# Designing an antibody Fv against a plasmid stabilization system protein

The target is a plasmid stabilization system protein from Planctomycetota: MKIHIKKSARKELMKLPDNILIKTFKTILSLSDNPYPGGFDKVEGKDNQLRLWIDKNYRILYGINSNKDRLDIVAIRHKSEKIYK

Starting Fv, with VH and VL each numbered sequentially: VH: EVQLQESGPSLVKPSQTLSLTCSVTGDSITSQQWSWIRKFPGNKLEYMGYIDSSGDTYYHPSLKSRISITRDTSKNQHYLQLSSVTTEDTATYYCANNQGDYWGEGTLVTVSA VL: DIVLTQSPATLSVTPGDSVSLSCRASQSVLDYLHWYQQKSHESPRLLIKYTDSLESGIPSRFSGSGSGTDFTLSINSVETEDFGMYFCQQAYYWPMTFGGGTKLEIK

The predicted pose of the binder on its target:
């Protein structure tokens, strides 16, 4: 699956602690092979938007395009941050 | 602090439906994913299924025809129903969050004529 | 379904010994491998997430290692409260699966 990281998500990546950044990239690669790992979640009120914990404190928000050939990385957020706005 | 407690009958007859309640305190059930896990005699654990924060459910393929996981957000409870039980469904049933850091105490359910 | 094979089935040790518990997956689960402890009459207790991330409140004598298909839980200098069952769990593929467990018992 092709990987597309939204511009805002790229900015968020650059602000992550080093250990979380490493886990995030590993998770993005794992999602490109399997976008539905055992702990994935659908986001209430958002079509085609999925969520997975990277760590106890961080979540990745992602989606699959309608052709199911591209993984879109939407955001990487601390659990205390608003996920959408 | 998040706490989980299972409740329901401890004895169920074969062919009946096993029904359990998980009561959650300290968090909203819409903020996490909630799971049912059972432990058979002999220490075998089975991940039966979970309900995600949007209310979608994911079931173990071997249970798919017999299992239902539901929730009531106003009561902050989620539920397990397992239909057409046999003695092989005898186990300790746990509710947990999908991340695995919160577990109920477990409830032993015996299926016996 | 991903089969997790834990070995040994039973490990008899004296307090103060250091031990390693093995978990082998039937195919790669990347680092999506978690470890639980369960003592008699208790619920499972999460020890380690994602192969090597120690949960809050778990003593530092516990550590995890491995990747892909081979994983190890290590306990440095076993204490009396450590005796019980240990389970690995994979969370990469649905259905999520558990290993058969290793019983850690006093010699």
């Amino acid at each position: 699956m092709k990987i597309h990281i939204k511009k805002s998500a790229r900015k968020e990546l650059m602000k992550l602690p080093d250990n979380i950044l490493i886990k995030t990239f590993k998770t993005i690669l794992s999602l490109s092979d399997n976008p539905y790992p055992g702990g994935f979640d659908k986001v209430e009120g958002k079509d085609n938007q999925l969520r997975l914990w990277i760590d106890k404190n961080y979540r990745i928000l992602y989606g699959i395009n309608s052709n199911k050939d591209r993984l879109d990385i939407v955001a990487i957020r601390h659990k205390s941050e608003k996920i959408y706005k | 602090e998040v706490q989980l407690q299972e409740s329901g009958p401890s004895l169920v007859k074969p062919s009946q439906t096993l029904s359990l309640t998980c009561s959650v305190t300290g968090d909203s059930i819409t903020s996490q994913q909630w799971s049912w896990i059972r432990k058979f005699p002999g220490n075998k654990l089975e991940y039966m299924g979970y309900i995600d924060s949007s209310g979608d459910t994911y079931y173990h393929p071997s249970l798919k025809s017999r299992i239902s996981i539901t929730r009531d957000t106003s009561k902050n409870q989620h539920y397990l129903q397992l239909s057409s039980v046999t003695t092989e469904d005898t186990a300790t049933y746990y509710c947990a969050n999908n991340q695995g850091d919160y577990w109920g105490e477990g409830t032993l359910v015996t299926v016996s004529a | 379904d991903i089969v997790l094979t834990q070995s040994p089935a039973t490990l008899s040790v004296t307090p103060g010994d250091s031990v390693s518990l093995s978990c082998r997956a039937s195919q790669s689960v990347l680092d999506y491998l978690h470890w639980y402890q369960q003592k008699s009459h208790e619920s499972p207790r999460l020890l380690i997430k994602y192969t090597d991330s120690l949960e809050s409140g778990i003593p530092s004598r516990f550590s995890g290692s491995g990747s892909g298909t081979d994983f190890t839980l290590s306990i440095n200098s076993v204490e009396t409260e450590d005796f019980g069952m240990y389970f690995c769990q994979q969370a990469y593929y649905w259905p999520m699966t558990f290993g058969g467990g290793t019983k850690l018992e006093i010699k």

All structures and binding changes here come from a model's predictions for each variant, not from measurements.

## Candidate 1: VL E55Y

VL E55Y leaves predicted binding about the same and is not kept. VL Glu55 forms a salt bridge with target Lys56, whereas tyrosine rests against that lysine. This packing, with a new hydrogen bond from VH Gln99 to target Trp53, may offset the lost charge pair.

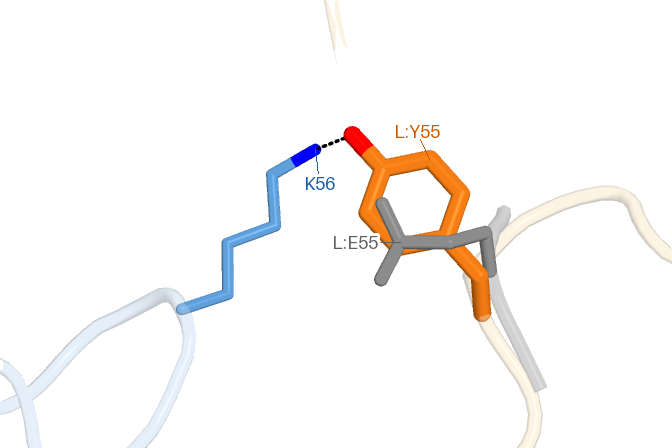
VL E55Y beside target Lys56, with the old side chain gray, the new one orange and the target blue. Dashes in these pictures mark polar contacts in a single prediction; a bond that most other predictions lack is treated as absent in the text.

## Candidate 2: VH Q99Y/VL M96E

VH Q99Y/VL M96E is predicted to bind better and becomes the parent sequence. VH Gln99 lies against target Trp53, while the tyrosine meets target Lys56, which loses its salt bridge to VL Glu55. VL position 96 touches target Gly38 before and after. An aromatic ring can suit lysine's long aliphatic stem, but either change could supply the gain.

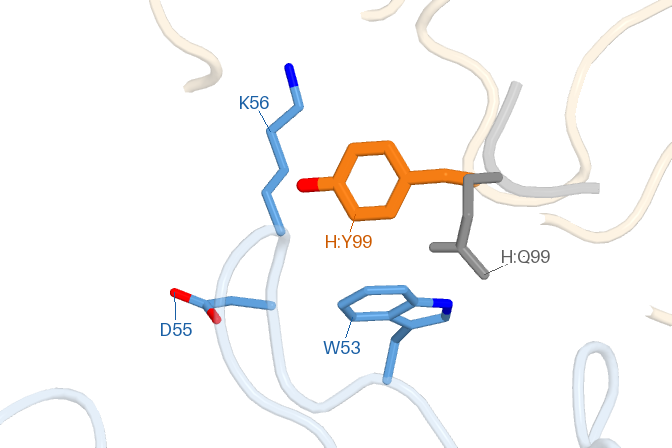
VH Q99Y with target Trp53, Asp55 and Lys56.

## Candidate 3: VH Q33R

With VH Q33R, the modelled interaction gets stronger, and the change is kept. Like glutamine, arginine touches target Gly39 and hydrogen-bonds to the Phe40 backbone, though it gives up the Gly39 hydrogen bond and Asp41 packing. Nearby, VH Asp52 and Asp56 settle against target Lys42, and the VH Ser31 backbone bonds to target Arg51. Positive charge may suit the surroundings of target Asp41, although no salt bridge appears.

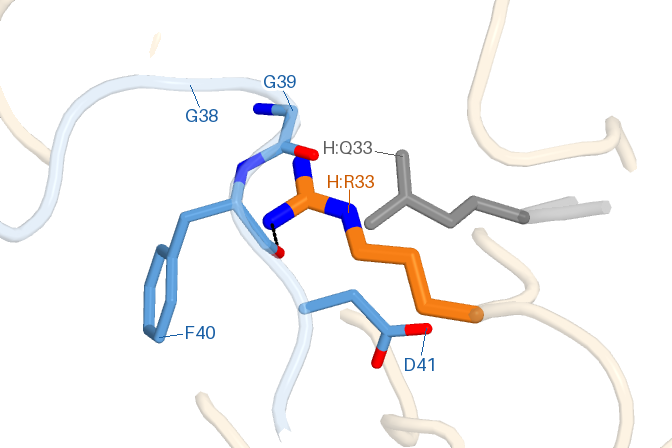
VH Q33R with target Gly38, Gly39, Phe40 and Asp41.

## Candidate 4: VH S31A

VH S31A comes out about level in the prediction, so serine stays. The hydrogen bond to target Arg51 uses the binder's backbone and survives the change, suggesting that the hydroxyl adds little.

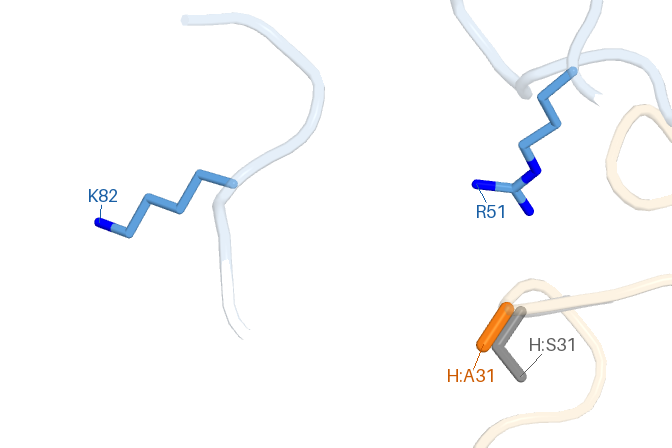
VH S31A with target Arg51 and Lys82.

## Candidate 5: VH S54Y/VL Y32Q

VH S54Y/VL Y32Q is predicted to bind far worse and is dropped. In the parent sequence, VH Ser54 touches target Lys42, while VL Tyr32 hydrogen-bonds to target Ser30 and lies against Pro37 and Leu52. Losing that ring could be costly, but the candidate cannot be placed reliably on the target, and neither change can be singled out.

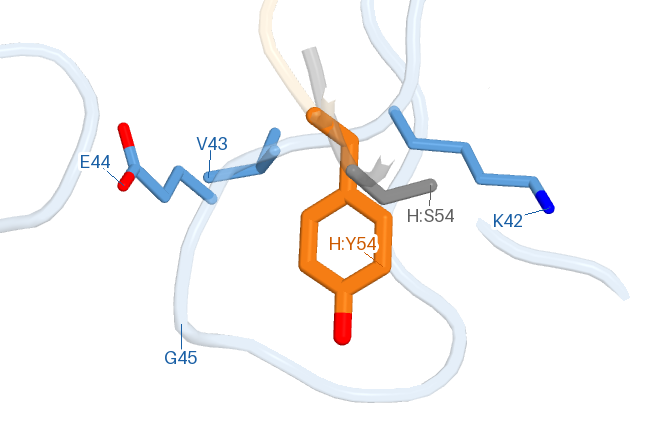
VH S54Y with target Lys42, Val43, Glu44 and Gly45.

## Candidate 6: VH S54A/VL Y50E

VH S54A/VL Y50E comes out far behind in the prediction and is discarded. It trims the serine beside target Lys42 and removes a tyrosine that bonds to the backbone of target Trp53 and covers target Ile54. Glutamate seems a poor partner for that nonpolar side chain, though there is no dependable model of the new complex to show this.

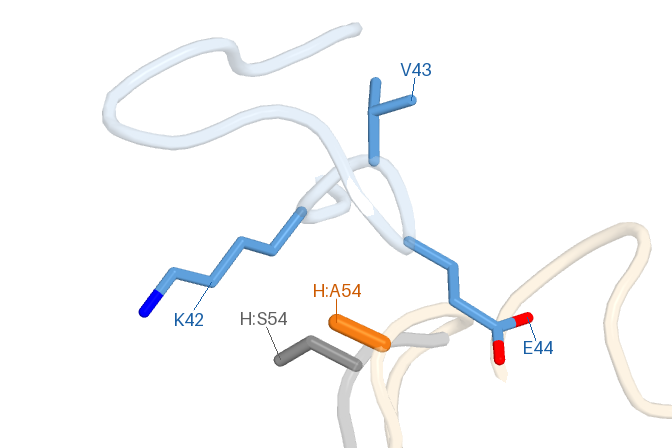
VH S54A with target Lys42, Val43 and Glu44.

## Candidate 7: VL Y92D

The modelled interaction gets much weaker with VL Y92D, so tyrosine stays. VL Tyr92 spreads over target Ser30, Asn34 and Pro37 and hydrogen-bonds to the Ser30 backbone. A short, charged aspartate probably cannot cover this surface, although its own contacts are too uncertain to describe.

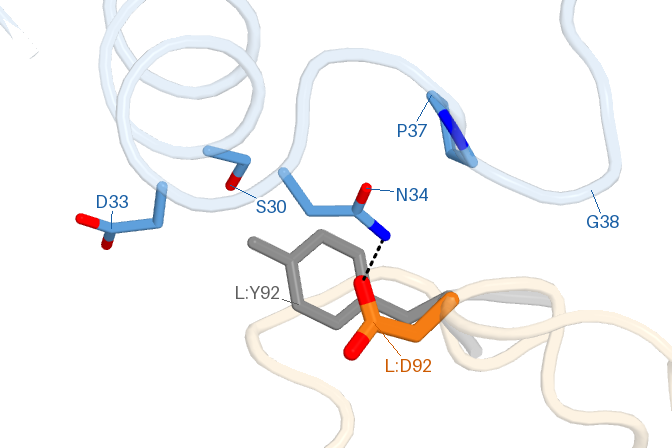
VL Y92D with target Ser30, Asp33, Asn34, Pro37 and Gly38.

## Candidate 8: VL W94L

VL W94L comes out ahead in the prediction and joins the parent sequence. Tryptophan has no consistent contact with the target, whereas leucine fits against target Gly38. The smaller side chain may approach the exposed glycine backbone more easily, apparently outweighing the lost contact between VH Tyr58 and target Phe40.

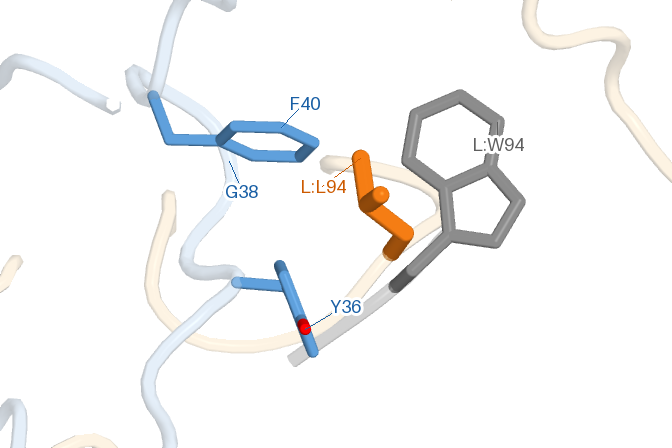
VL W94L with target Tyr36, Gly38 and Phe40.

## Candidate 9: VH S53Y

VH S53Y is predicted to bind worse and is not kept. Serine hydrogen-bonds to target Asp41 and Arg51, while tyrosine instead lies along target Lys42, Val43 and Glu44. The added packing seems not to repay the lost polar contacts, even with a new salt bridge from VH Asp52 to target Lys42.

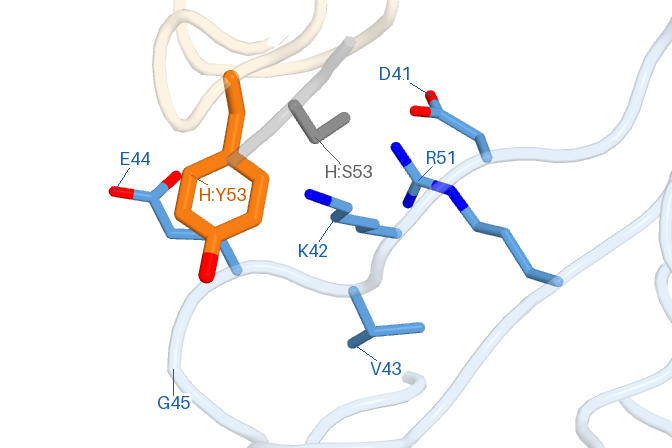
VH S53Y with target Asp41 through Gly45 and Arg51.

## Candidate 10: VH S54A

On its own, VH S54A leaves the modelled interaction essentially unchanged, and the parent sequence stands. Alanine preserves the backbone hydrogen bond and packing with target Lys42 and also touches Glu44. This points to VL Y50E as the likely cause of candidate 6's decline, although the parent sequence has since changed.

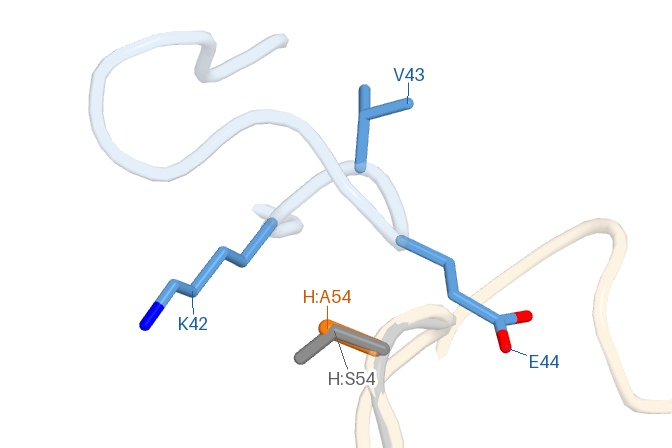
VH S54A with target Lys42, Val43 and Glu44.

## Candidate 11: VH D52Y

VH D52Y strengthens the modelled interaction and is carried forward. The aspartate sits close to another negative charge, target Asp41. Tyrosine is neutral and stretches across target Phe40, Asp41 and Lys42. Relief of repulsion and broader packing probably both help, though hydrogen bonds also rearrange elsewhere.

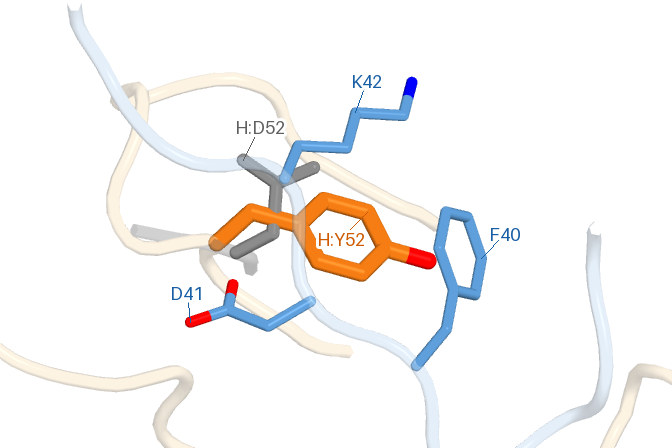
VH D52Y with target Phe40, Asp41 and Lys42.

## Candidate 12: VH S54I/VL D31N

VH S54I/VL D31N is predicted to bind better, and both changes are kept. Isoleucine retains the backbone bond to target Lys42 and extends the packing to Val43 and Glu44. VL Asn31 only grazes target Lys26, where aspartate forms a salt bridge. The larger nonpolar surface is a plausible source of the gain, but neither change is tested alone.

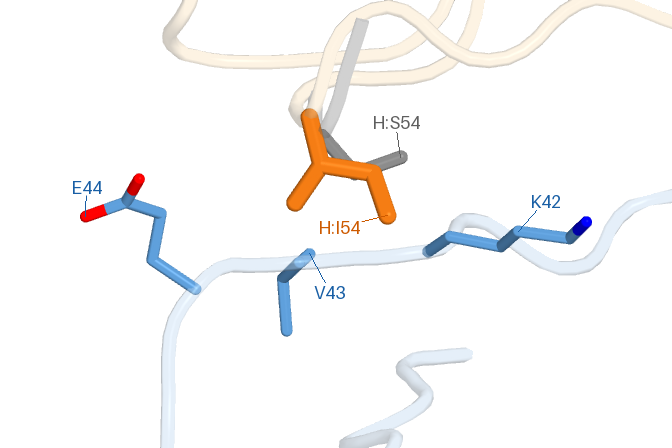
VH S54I with target Lys42, Val43 and Glu44.

## Candidate 13: VH S53Y

In this newer parent sequence, VH S53Y comes out behind in the prediction and is dropped. Tyrosine keeps the backbone bond to target Asp41 and the contact with Val43, but loses the side-chain bond to Asp41 and the backbone pairing with Lys42. As in candidate 9, a small hydroxyl-bearing residue seems to fit better.

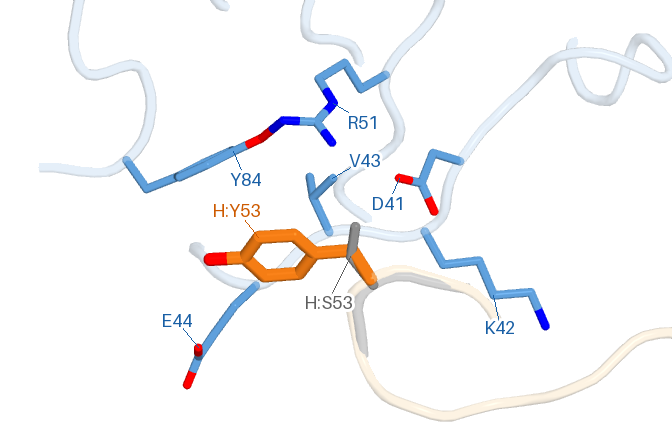
VH S53Y with target Asp41 through Glu44, Arg51 and Tyr84.

## Candidate 14: VL L54E

VL L54E is predicted to bind about equally well and is not adopted. Leucine scarcely reaches target Lys56, while glutamate hydrogen-bonds to it through the binder's backbone. The new charge forms no salt bridge, which may explain the lack of benefit.

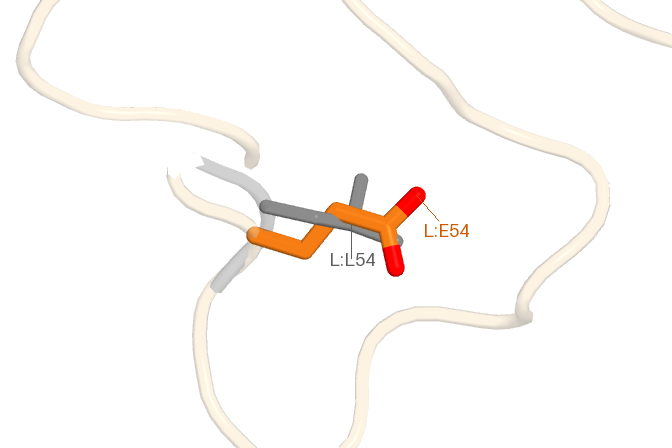
VL L54E, with no target residue near enough to be drawn.

## Candidate 15: VH I54E/VL Y92V

With VH I54E/VL Y92V, the modelled interaction gets far weaker, and neither change is kept. VH Glu54 preserves isoleucine's contacts but brings negative charge beside target Glu44. VL Val92 loses tyrosine's hydrogen bonds to target Ser30 and Asn34 and merely brushes the loop. Candidate 7 suggests that losing this tyrosine matters, though repulsion may contribute too.

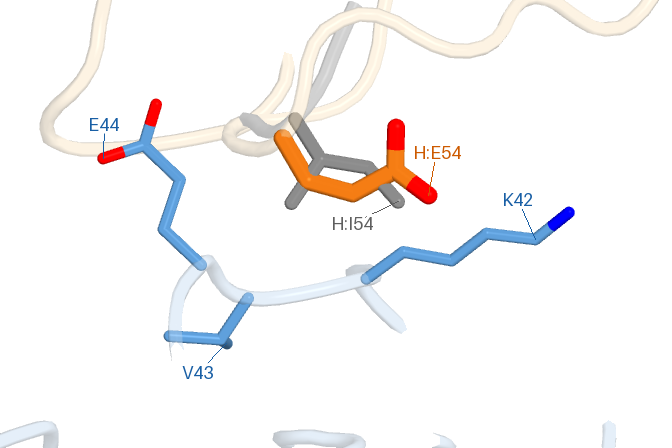
VH I54E with target Lys42, Val43 and Glu44.

## Candidate 16: VH Y99G

VH Y99G is predicted to bind worse, so tyrosine remains. By now VH Tyr99 rests against target Trp53 and Lys56 and hydrogen-bonds to the Lys56 backbone. Glycine leaves only a faint contact with Trp53, suggesting that this patch needs a side chain to fill it.

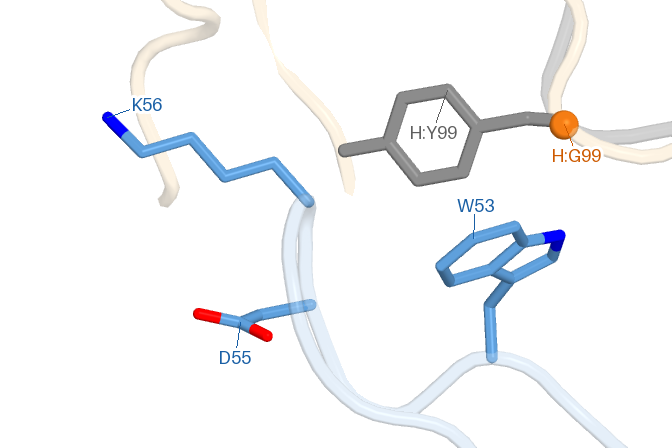
VH Y99G with target Trp53, Asp55 and Lys56.

## The final design and what the target favors

Candidate 12 is the best design overall, carrying VH Q33R/D52Y/S54I/Q99Y and VL D31N/W94L/M96E. It is predicted to bind far better than the starting Fv, and its interface is modelled with confidence.

Final sequence: VH: EVQLQESGPSLVKPSQTLSLTCSVTGDSITSQRWSWIRKFPGNKLEYMGYIYSIGDTYYHPSLKSRISITRDTSKNQHYLQLSSVTTEDTATYYCANNYGDYWGEGTLVTVSA VL: DIVLTQSPATLSVTPGDSVSLSCRASQSVLNYLHWYQQKSHESPRLLIKYTDSLESGIPSRFSGSGSGTDFTLSINSVETEDFGMYFCQQAYYLPETFGGGTKLEIK

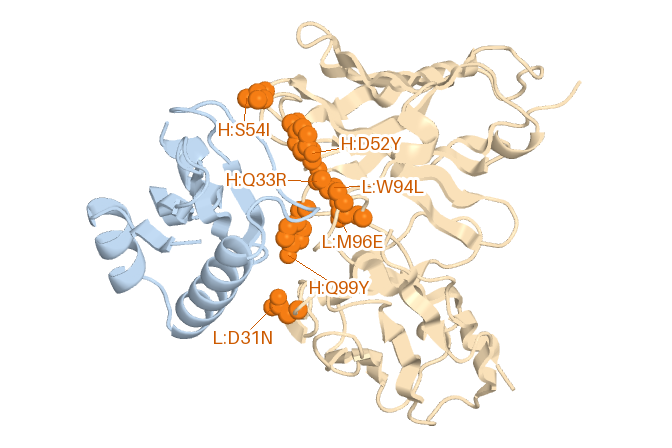
The final complex, with the target pale blue, the binder pale orange and side chains that differ from the start as orange spheres.

The predictions favor a binder that follows the target from Gly38 to Glu44, combining close packing with hydrogen bonds to its backbone. Around target Asp41, they favor arginine at VH 33, a neutral aromatic at VH 52 and a small hydrogen-bonding serine at VH 53. Leucine at VL 94 suits target Gly38. VH Ile54 and VL Glu96 also line this stretch, though their individual benefits are unresolved.

Tyrosines appear to carry much of the remaining interface: VH Tyr99 at target Trp53 and Lys56, and VL Tyr92 at target Ser30 and Asn34. Paired changes suggest preserving VL Tyr50 and, less certainly, VL Tyr32.

The predictions argue against replacing these rings with small or acidic residues, placing a bulky ring at VH 53, or leaving negative charge at VH 52. The changes tried at VH 31, VL 54 and VL 55 make little predicted difference.